The starting design is an antibody Fv modelled against a largely helical target, an RNA polymerase alpha subunit C-terminal domain-containing protein. Both chains reach its surface through their CDR loops.

Target sequence: MRATLTREELFLLRTPVGNLPASRKLRRGCAQMGFRTLQEIMELGWGKLIHQQGFTYRWMNELTALLEQYQLLHLLQANPSADYR

Starting design: VH: EVQLQESGPSLVKPSQTLSLTCSVTGDSISSKSWSWIRKFPGNKLEYMGYIGYFGSTYYHPSLKSRISITRDTSKNQHYLQLSSVTTEDTATYYCANTANGYWGEGTLVTVSA VL: DIVLTQSPATLSVTPGDSVSLSCRASQSIGFLLHWYQQKSHESPRLLIKYARQSMSGIPSRFSGSGSGTDFTLSINSVETEDFGMYFCQQLAGRISTFGGGTKLEIK

Here is the predicted structure of the unmutated complex.
Amino acid sequence: MRATLTREELFLLRTPVGNLPASRKLRRGCAQMGFRTLQEIMELGWGKLIHQQGFTYRWMNELTALLEQYQLLHLLQANPSADYR
Amino acid sequence: EVQLQESGPSLVKPSQTLSLTCSVTGDSISSKSWSWIRKFPGNKLEYMGYIGYFGSTYYHPSLKSRISITRDTSKNQHYLQLSSVTTEDTATYYCANTANGYWGEGTLVTVSA
Amino acid sequence: DIVLTQSPATLSVTPGDSVSLSCRASQSIGFLLHWYQQKSHESPRLLIKYARQSMSGIPSRFSGSGSGTDFTLSINSVETEDFGMYFCQQLAGRISTFGGGTKLEIK
């Protein structure tokens, strides 16, 4: 475990993207790539995320904006080594 | 259009508490995180801390014993308090949301006897 | 703290020159870097977010590149309104840090 999650961070990571104030582009890209929650994205890491079928940098920009708004951006790692439990 | 405006005293004496207000128009402060950033003489920028979506606060470790960031969602304002100031706290203080590039105009606070 | 080192500290140029400003991080920050311009008596203006994404309304002569530890802001054919300070900001840590800045001034 490389990161210690706060209660608020864990709640947000586990909240379905459809229940967050995510942009339409972010929601559509998540659905296309099969991501239901931010936690699934964080567990994959951006190193593998950029190779997913359906990935675009415009979608990534929407993701990083949402993560920054909720103070989650520091959790997006290139190659996460463990789940976020 | 989102606008941020800092307000508060421009002169504070050493050992007092510096108190600043950020007024936000064009957006609800409960929907985003809001930061305080200061620029020292000599152009050094310091990220002081932020208040997040759920109201949780996170501060630069060097300031943790002296800083408080709070909000009043009914007034759409957030606040900085920095206790026990010294002349080294002389700076221009900004409120900001850096994710969206929103910055207030900044307010110069001078700490002097 | 993640330290950002900007170089050069001052860059003296003639309008029309093309320049590159460097920001180097003390550890990998991936692509999590913003570039700002700040003119005298103004607030910082976000130019480039996340290393490469130009903000709406930013002239196309500004571009960002790099990842990991080495980042560059390029200004192709500097105009007179471009003179001022440029800062980088890392977003990889829970608490952000800024570089010391590069002053772009007229030769």
């Amino acid at each position: 475990m490389r990161a210690t999650l706060t209660r608020e961070e864990l709640f947000l990571l586990r909240t379905p993207v459809g229940n967050l104030p995510a942009s339409r582009k972010l929601r559509r890209g998540c659905a296309q790539m099969g991501f239901r929650t931010l936690q699934e994205i964080m567990e994959l890491g951006w190193g593998k995320l950029i190779h997913q079928q359906g990935f675009t940098y415009r979608w990534m920009n929407e993701l990083t904006a949402l993560l920054e708004q909720y103070q989650l951006l520091h959790l997006l790692q290139a190659n996460p080594s463990a789940d976020y439990r | 259009e989102v606008q941020l405006q800092e307000s508060g005293p421009s002169l504070v004496k050493p050992s007092q508490t510096l108190s600043l207000t950020c007024s936000v128009t064009g957006d609800s402060i409960s929907s985003k995180s809001w930061s305080w950033i200061r620029k020292f003489p000599g152009n050094k920028l310091e990220y002081m801390g932020y208040i997040g979506y759920f109201g949780s606060t996170y501060y630069h470790p060097s300031l943790k014993s002296r800083i408080s960031i709070t909000r009043d969602t009914s007034k759409n304002q957030h606040y900085l308090q920095l206790s026990s100031v010294t002349t080294e706290d002389t700076a221009t203080y900004y409120c900001a949301n850096t994710a969206n590039g929103y910055w207030g105009e900044g307010t110069l606070v001078t700490v002097s006897a | 703290d993640i330290v950002l080192t900007q170089s050069p500290a001052t860059l003296s140029v003639t309008p029309g020159d093309s320049v590159s400003l460097s920001c180097r991080a003390s550890q990998s920050i991936g692509f999590l870097l913003h570039w700002y311009q700040q003119k005298s008596h103004e607030s910082p203006r976000l130019l480039i977010k996340y290393a490469r994404q130009s903000m709406s309304g930013i002239p196309s002569r500004f571009s960002g590149s790099g990842s990991g530890t080495d980042f560059t802001l390029s200004i192709n054919s500097v105009e007179t309104e471009d003179f001022g300070m440029y800062f980088c900001q890392q977003l990889a840590g829970r608490i952000s840090t800024f570089g010391g800045g590069t002053k772009l001034e007229i030769k």

All structures and binding effects here come from computation, not from the bench. Numbering runs sequentially along each chain, and binder residues are marked heavy-chain or light-chain.

The heavy chain covers target Glu8, Phe11, Leu12 and the stretch from Glu68 to Gln71. The light chain meets target Glu9, Trp46, Asn61, Thr64, Glu68, Leu73 and His74. This design is the first baseline, meaning the best so far.

Round 1 changes heavy-chain Lys32 to Arg and light-chain Arg94 to Gln, and predicted binding drops sharply. The lysine rests against target Gln69, while the original arginine forms a salt bridge with Glu9 and lies against His74. Neutral glutamine cannot keep that charge pairing, a plausible cost. The variant has no reliable docked structure, so its new contacts are unknown.

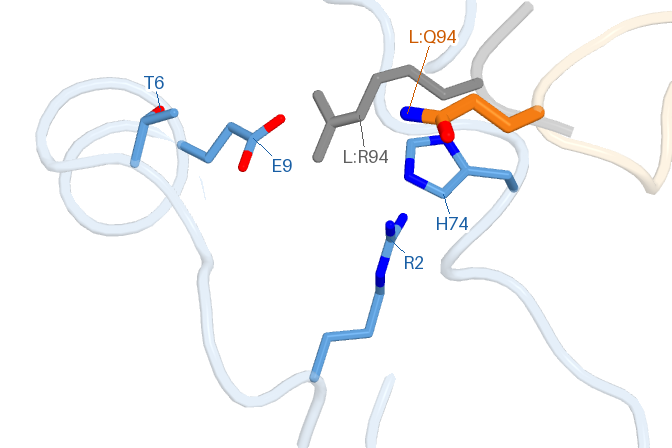
Light-chain Arg94 to Gln near target Glu9 and His74, with the old side chain gray, the new one orange and target residues blue. Here and below, any dashes link polar atoms that lie close in one sampled model; the description keeps to bonds found in a majority of the models.

Round 2 takes heavy-chain Ser56 to Arg and light-chain Phe31 to Met. In the model, this variant performs far worse than the baseline. The serine hydrogen-bonds to target Glu8, and the phenylalanine leans on Trp46. Arginine might seem a natural partner for glutamate, but its length may not fit, and methionine gives up an aromatic face. Neither idea can be checked, as the placement is uncertain.

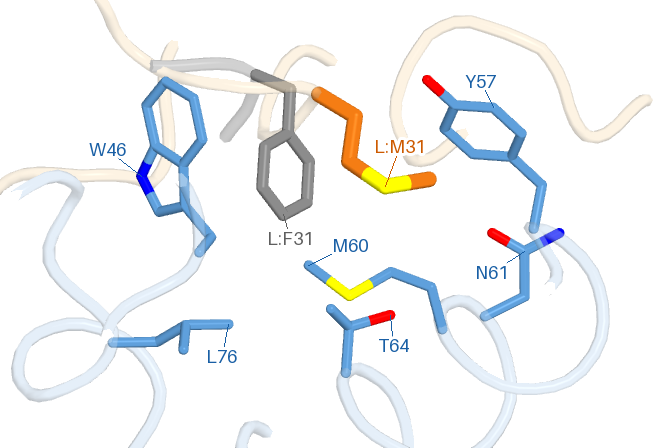
Light-chain Phe31 to Met near target Trp46, Tyr57 and Met60.

Round 3 combines light-chain Tyr50 to Glu with light-chain Arg94 to Gln, and shows greatly reduced predicted binding. The tyrosine sits against target Thr64, hydrogen-bonding to its backbone and to Glu68. No dependable complex emerges, but the substitutions would put like charges together near Glu68 and again remove the bridge to Glu9.

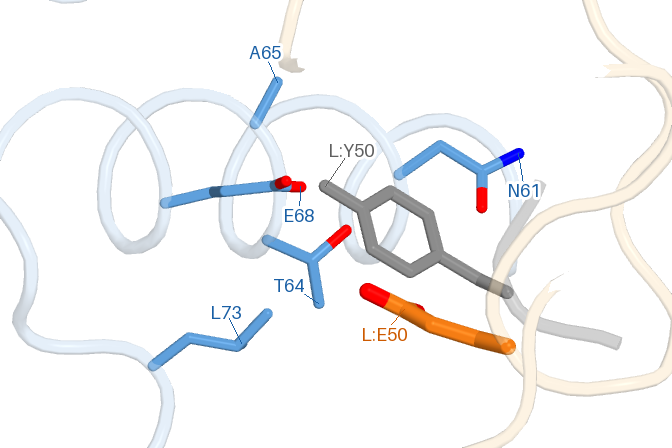
Light-chain Tyr50 to Glu, overlaid on the earlier pose, near target Thr64 and Glu68.

With heavy-chain Ser31 to Leu and light-chain Phe31 to Met in round 4, the complex is expected to form much less readily. The serine's hydrogen bond to target Gln69 involves backbone, so it need not depend on that side chain. Suspicion falls on again losing the ring beside Trp46, though the docking is unresolved and methionine is never tested alone.

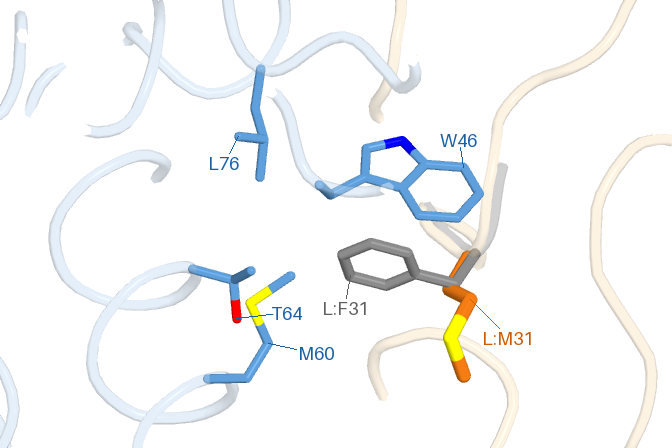
Light-chain Phe31 to Met, overlaid on the earlier pose, near target Trp46 and Met60.

Round 5 brings heavy-chain Phe54 to Asn and light-chain Phe31 to Glu, and modelled binding falls steeply. The heavy-chain ring covers target Glu8, Phe11 and Leu12, and the light-chain ring meets Trp46. Polar replacements probably shield these greasy patches poorly, and the model finds no convincing fit.

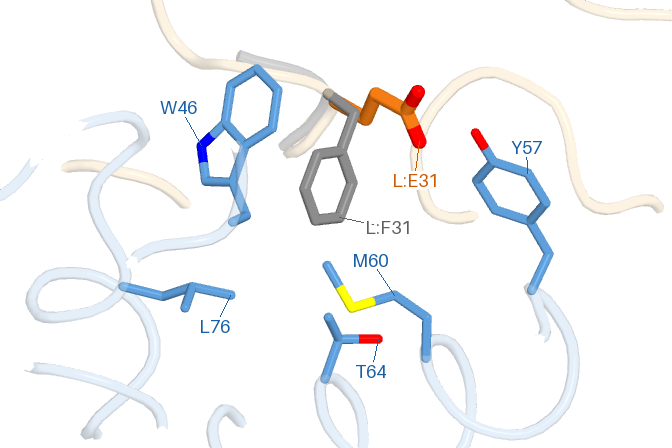
Light-chain Phe31 to Glu, overlaid on the earlier pose, near target Trp46, Tyr57 and Met60.

In round 6, heavy-chain Ser33 to His plus heavy-chain Tyr53 to Lys is predicted to perform far below the baseline. The serine nestles against target Gln71 and hydrogen-bonds to it, while the tyrosine lies against Tyr70. Histidine may crowd the first site, and lysine loses the aromatic pairing at the second. Where the variant sits remains unclear.

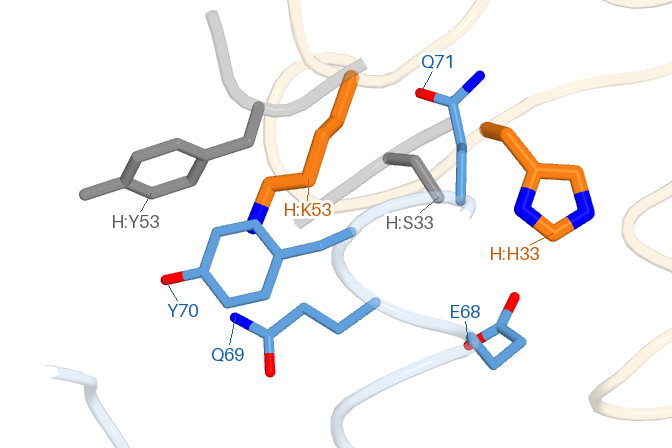
Heavy-chain Ser33 to His and Tyr53 to Lys near target Tyr70 and Gln71.

Round 7 pairs heavy-chain Ser33 to Ala with heavy-chain Ala99 to Asn, giving much weaker computed binding. Alanine lacks serine's hydroxyl for bonding to target Gln71. The original heavy-chain Ala99 sits against Glu68 and makes a backbone hydrogen bond with it, so asparagine may be too bulky there. No trustworthy structure is available to confirm either explanation.

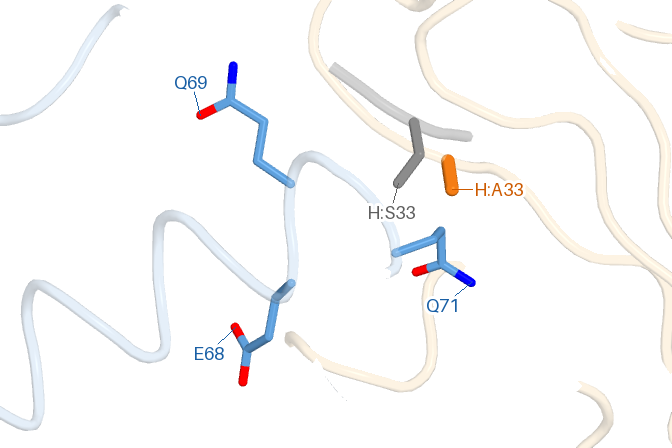
Heavy-chain Ser33 to Ala near target Glu68, Gln69 and Gln71.

After heavy-chain Ser33 to Tyr and heavy-chain Thr98 to Glu in round 8, the complex should form less readily, by prediction. The threonine only grazes target Glu68, which could repel a glutamate, and tyrosine replaces the small partner of Gln71. The arrangement is again uncertain. With larger and smaller replacements both in losing pairs, serine may suit this spot through its size and hydroxyl together.

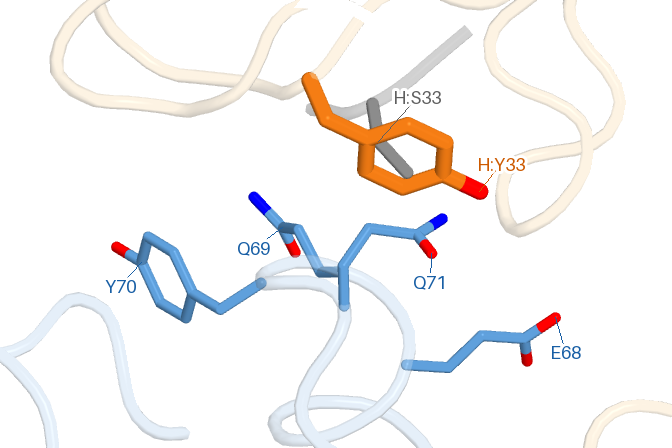
Heavy-chain Ser33 to Tyr near target Glu68 and Gln71.

Round 9 changes heavy-chain Lys32 to Glu and heavy-chain Phe54 to Tyr, and the model puts binding far lower. One substitution reverses the charge beside target Gln69, and the other adds a hydroxyl to the ring over Glu8, Phe11 and Leu12. The latter looks conservative, but with paired changes and no settled pose, it cannot be cleared.

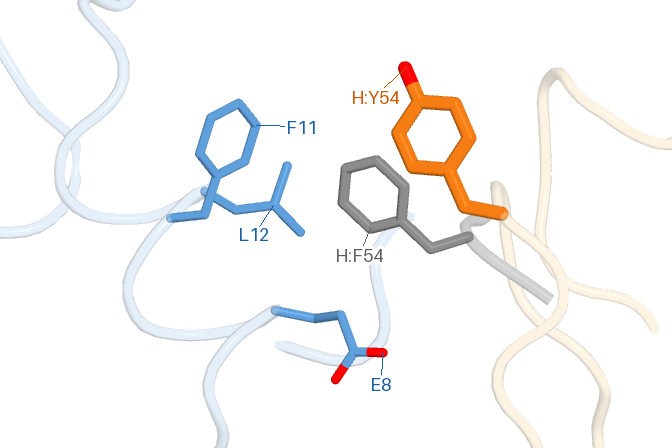
Heavy-chain Phe54 to Tyr, overlaid on the earlier pose, near target Glu8, Phe11 and Leu12.

Round 10 tries light-chain His34 to Ile with light-chain Arg94 to Tyr, which performs much worse in the prediction. The histidine merely brushes target Glu68. Tyrosine could conceivably lie against His74, but it cannot replace the positive charge facing Glu9. The model cannot place this variant with confidence.

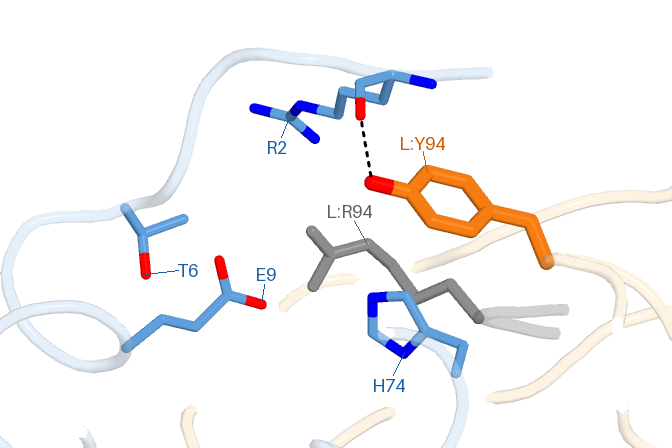
Light-chain Arg94 to Tyr near target Glu9 and His74.

Round 11 introduces heavy-chain Ser31 to Asp and light-chain Leu32 to Trp, and shows improved predicted binding. Where leucine contacts target Leu73, tryptophan spreads across Trp46, Met60, Thr64, Leu73 and Leu76, and hydrogen-bonds to Thr64. A broad ring with an NH donor suits a hydrophobic patch containing a hydroxyl. The aspartate loses the backbone bond to Gln69 and hardly reaches that residue, so tryptophan is the likelier contributor, though it is not isolated.

Elsewhere, light-chain Arg94 gains a hydrogen bond to target His74, light-chain Tyr50 loses its bond to the Thr64 backbone, and light-chain Leu91 comes away from Leu73. Both substitutions enter the baseline.

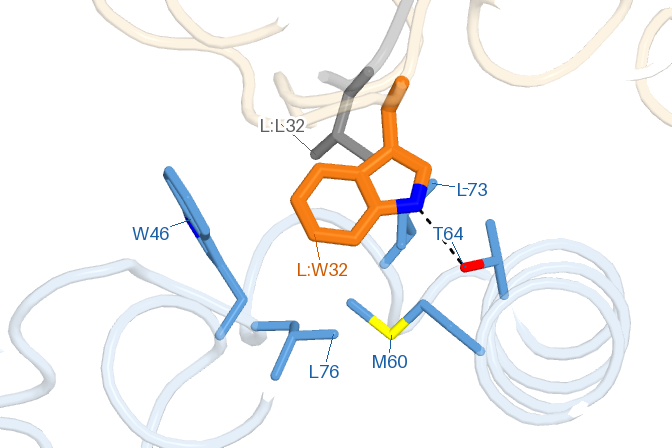
Light-chain Leu32 to Trp near target Trp46, Met60, Thr64, Leu73 and Leu76.

With light-chain Leu91 to Tyr and light-chain Ala92 to Ser in round 12, the complex is predicted to form far less readily than the new baseline's. The leucine rests on target Glu68, and the alanine skims Leu73 and His74. Extra bulk or polarity may be unwelcome here, but no firm structure shows which.

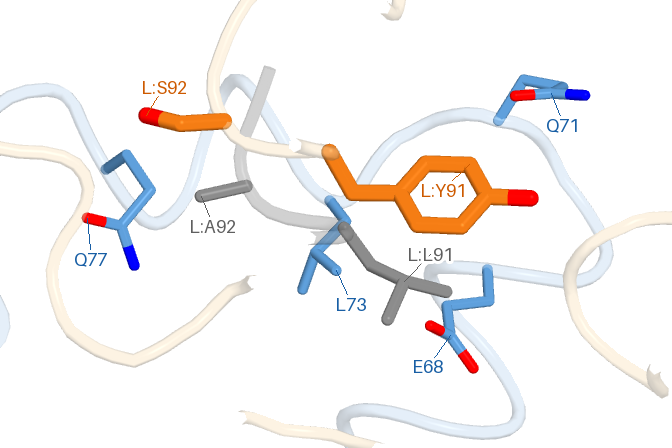
Light-chain Leu91 to Tyr and Ala92 to Ser near target Glu68 and Leu73.

Round 13 takes heavy-chain Ala99 to Arg and light-chain Gln53 to Tyr, and computed binding drops heavily. Arginine offers target Glu68 an opposite charge but may not fit the alanine's space. Tyrosine replaces an amide that touches and hydrogen-bonds to Asn61. The resulting binding mode is undetermined.

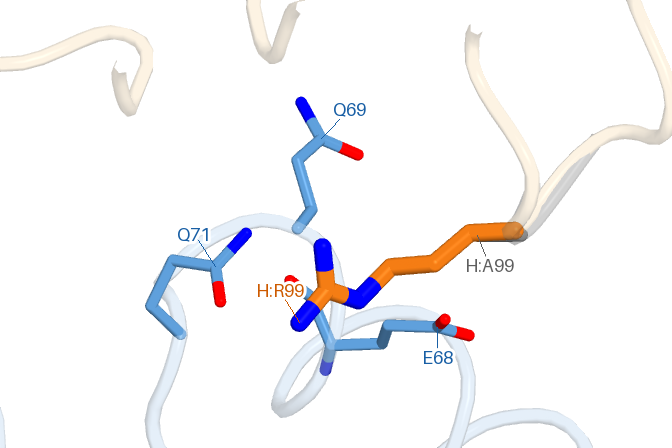
Heavy-chain Ala99 to Arg, overlaid on the earlier pose, near target Glu68, Gln69 and Gln71.

In round 14, heavy-chain Lys32 to Asn with light-chain Gln53 to Leu performs worse than the baseline in the model. Asparagine makes only glancing contact with target Gln69, as the lysine now does. Leucine keeps glutamine's contact with Asn61 but loses the hydrogen bond, which suggests that the amide matters.

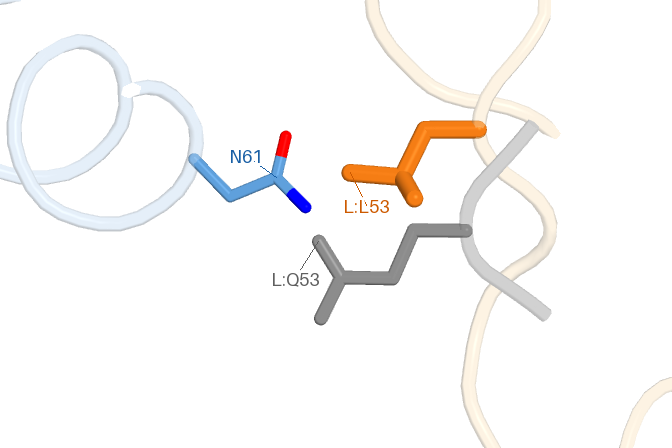
Light-chain Gln53 to Leu beside target Asn61.

Round 15 combines heavy-chain Tyr50 to Asn and light-chain Phe31 to Ala, with greatly reduced predicted binding. The tyrosine lies against target Gln71, and the phenylalanine now against Tyr57. Shrinking both rings probably leaves gaps, although the variant yields no credible complex to inspect.

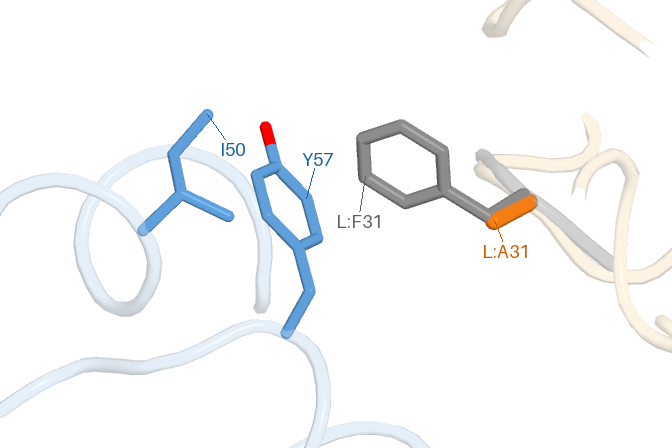
Light-chain Phe31 to Ala, overlaid on the earlier pose, near target Ile50 and Tyr57.

Given heavy-chain Ala99 to Arg and light-chain Arg94 to Leu in round 16, the complex is expected to form much less readily. Bulk again replaces the alanine beside target Glu68, and leucine can supply neither the salt bridge to Glu9 nor the hydrogen bond to His74. Either could explain the loss, and the docking stays ambiguous.

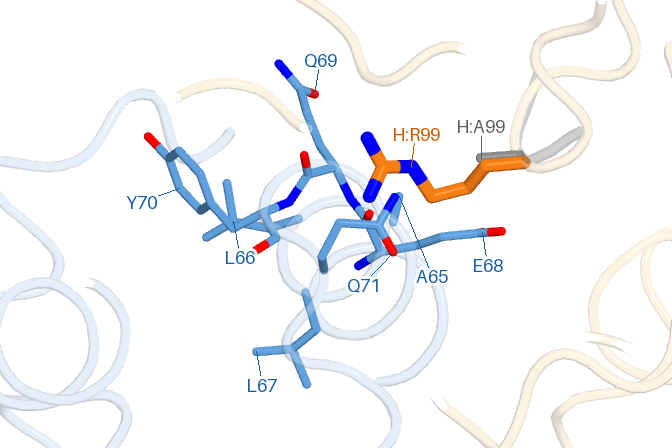
Heavy-chain Ala99 to Arg, overlaid on the earlier pose, near target Glu68 and Gln69.

Round 17 changes heavy-chain Ser30 to Thr and light-chain Gly30 to Leu, and modelled binding rises sharply. Neither the serine nor the threonine holds a steady target contact. Glycine scarcely reaches target Trp46, whereas leucine settles against it, plausibly burying more hydrophobic surface. Light-chain Trp32 gives up its snug fit against Thr64. The leucine is the visible gain, but an indirect effect of threonine remains possible, and both carry forward.

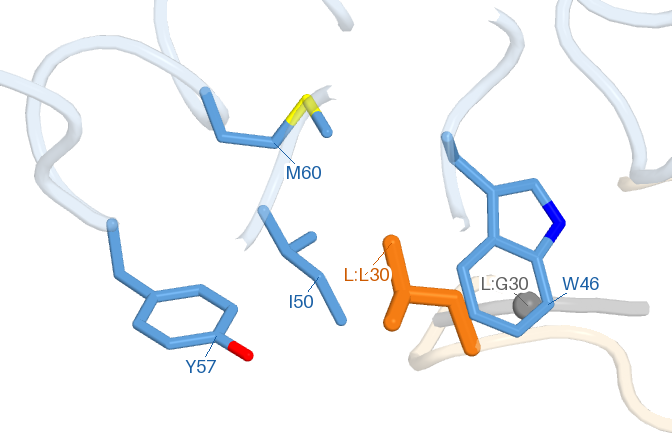
Light-chain Gly30 to Leu near target Trp46, Ile50, Tyr57 and Met60.

Round 18 pairs heavy-chain Ile29 to Val with light-chain Leu30 to Phe, and the variant is predicted to outperform the baseline. Phenylalanine keeps the contact with target Trp46 and extends to Ile50 and Met60, apparently covering the hydrophobic patch more fully. The valine, like the isoleucine, has no lasting target contact, so its share is unknown. Heavy-chain Tyr53 loses a contact with Gln69. Both substitutions are kept.

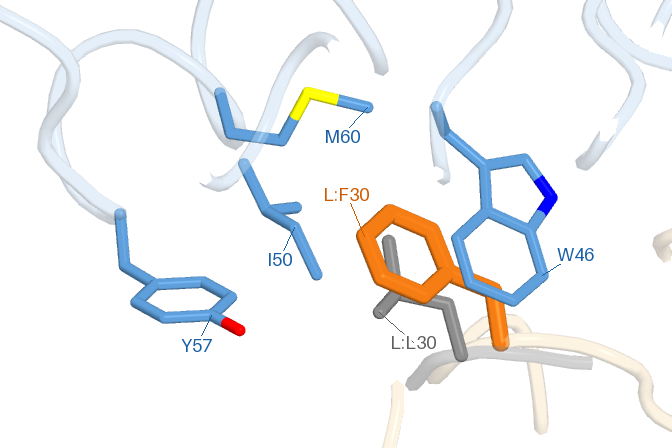
Light-chain Leu30 to Phe near target Trp46, Ile50, Tyr57 and Met60.

That variant is the best overall, with a confidently modelled interface and far better predicted binding than the start. It carries heavy-chain Val29, Thr30 and Asp31, plus light-chain Phe30 and Trp32.

Final design: VH: EVQLQESGPSLVKPSQTLSLTCSVTGDSVTDKSWSWIRKFPGNKLEYMGYIGYFGSTYYHPSLKSRISITRDTSKNQHYLQLSSVTTEDTATYYCANTANGYWGEGTLVTVSA VL: DIVLTQSPATLSVTPGDSVSLSCRASQSIFFWLHWYQQKSHESPRLLIKYARQSMSGIPSRFSGSGSGTDFTLSINSVETEDFGMYFCQQLAGRISTFGGGTKLEIK

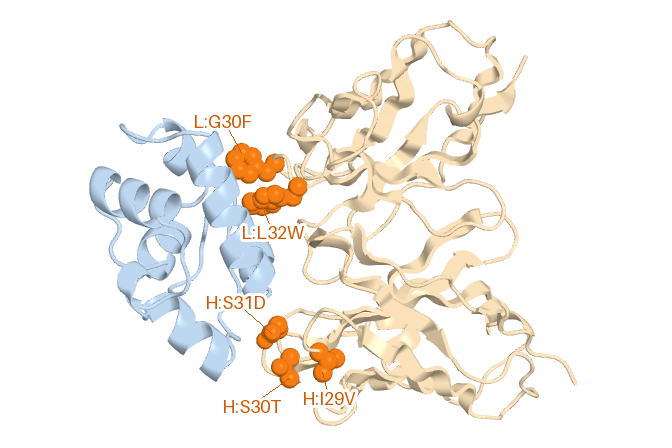
The whole final complex, with the target pale blue, the binder pale orange and side chains that differ from the start as orange spheres.

The predictions favor large hydrophobic side chains over the target patch of Trp46, Ile50, Tyr57, Met60, Leu73 and Leu76. Light-chain Phe30, Phe31 and Trp32 provide them, with the tryptophan also hydrogen-bonding to Thr64. They also favor keeping the rings of heavy-chain Tyr50, Tyr53 and Phe54 against target Gln71, Tyr70 and Leu12 respectively, and light-chain Tyr50 against Thr64.

Among the polar contacts, the preferred partners are light-chain Arg94 for target Glu9 and His74, and light-chain Gln53 for Asn61. Small residues, heavy-chain Ser33 and Ala99, appear best beside Gln71 and Glu68. Since every substitution comes paired, the cautions are inferences: avoid stripping the interface rings, neutralizing light-chain Arg94, enlarging those small residues or placing an acid next to target Glu68.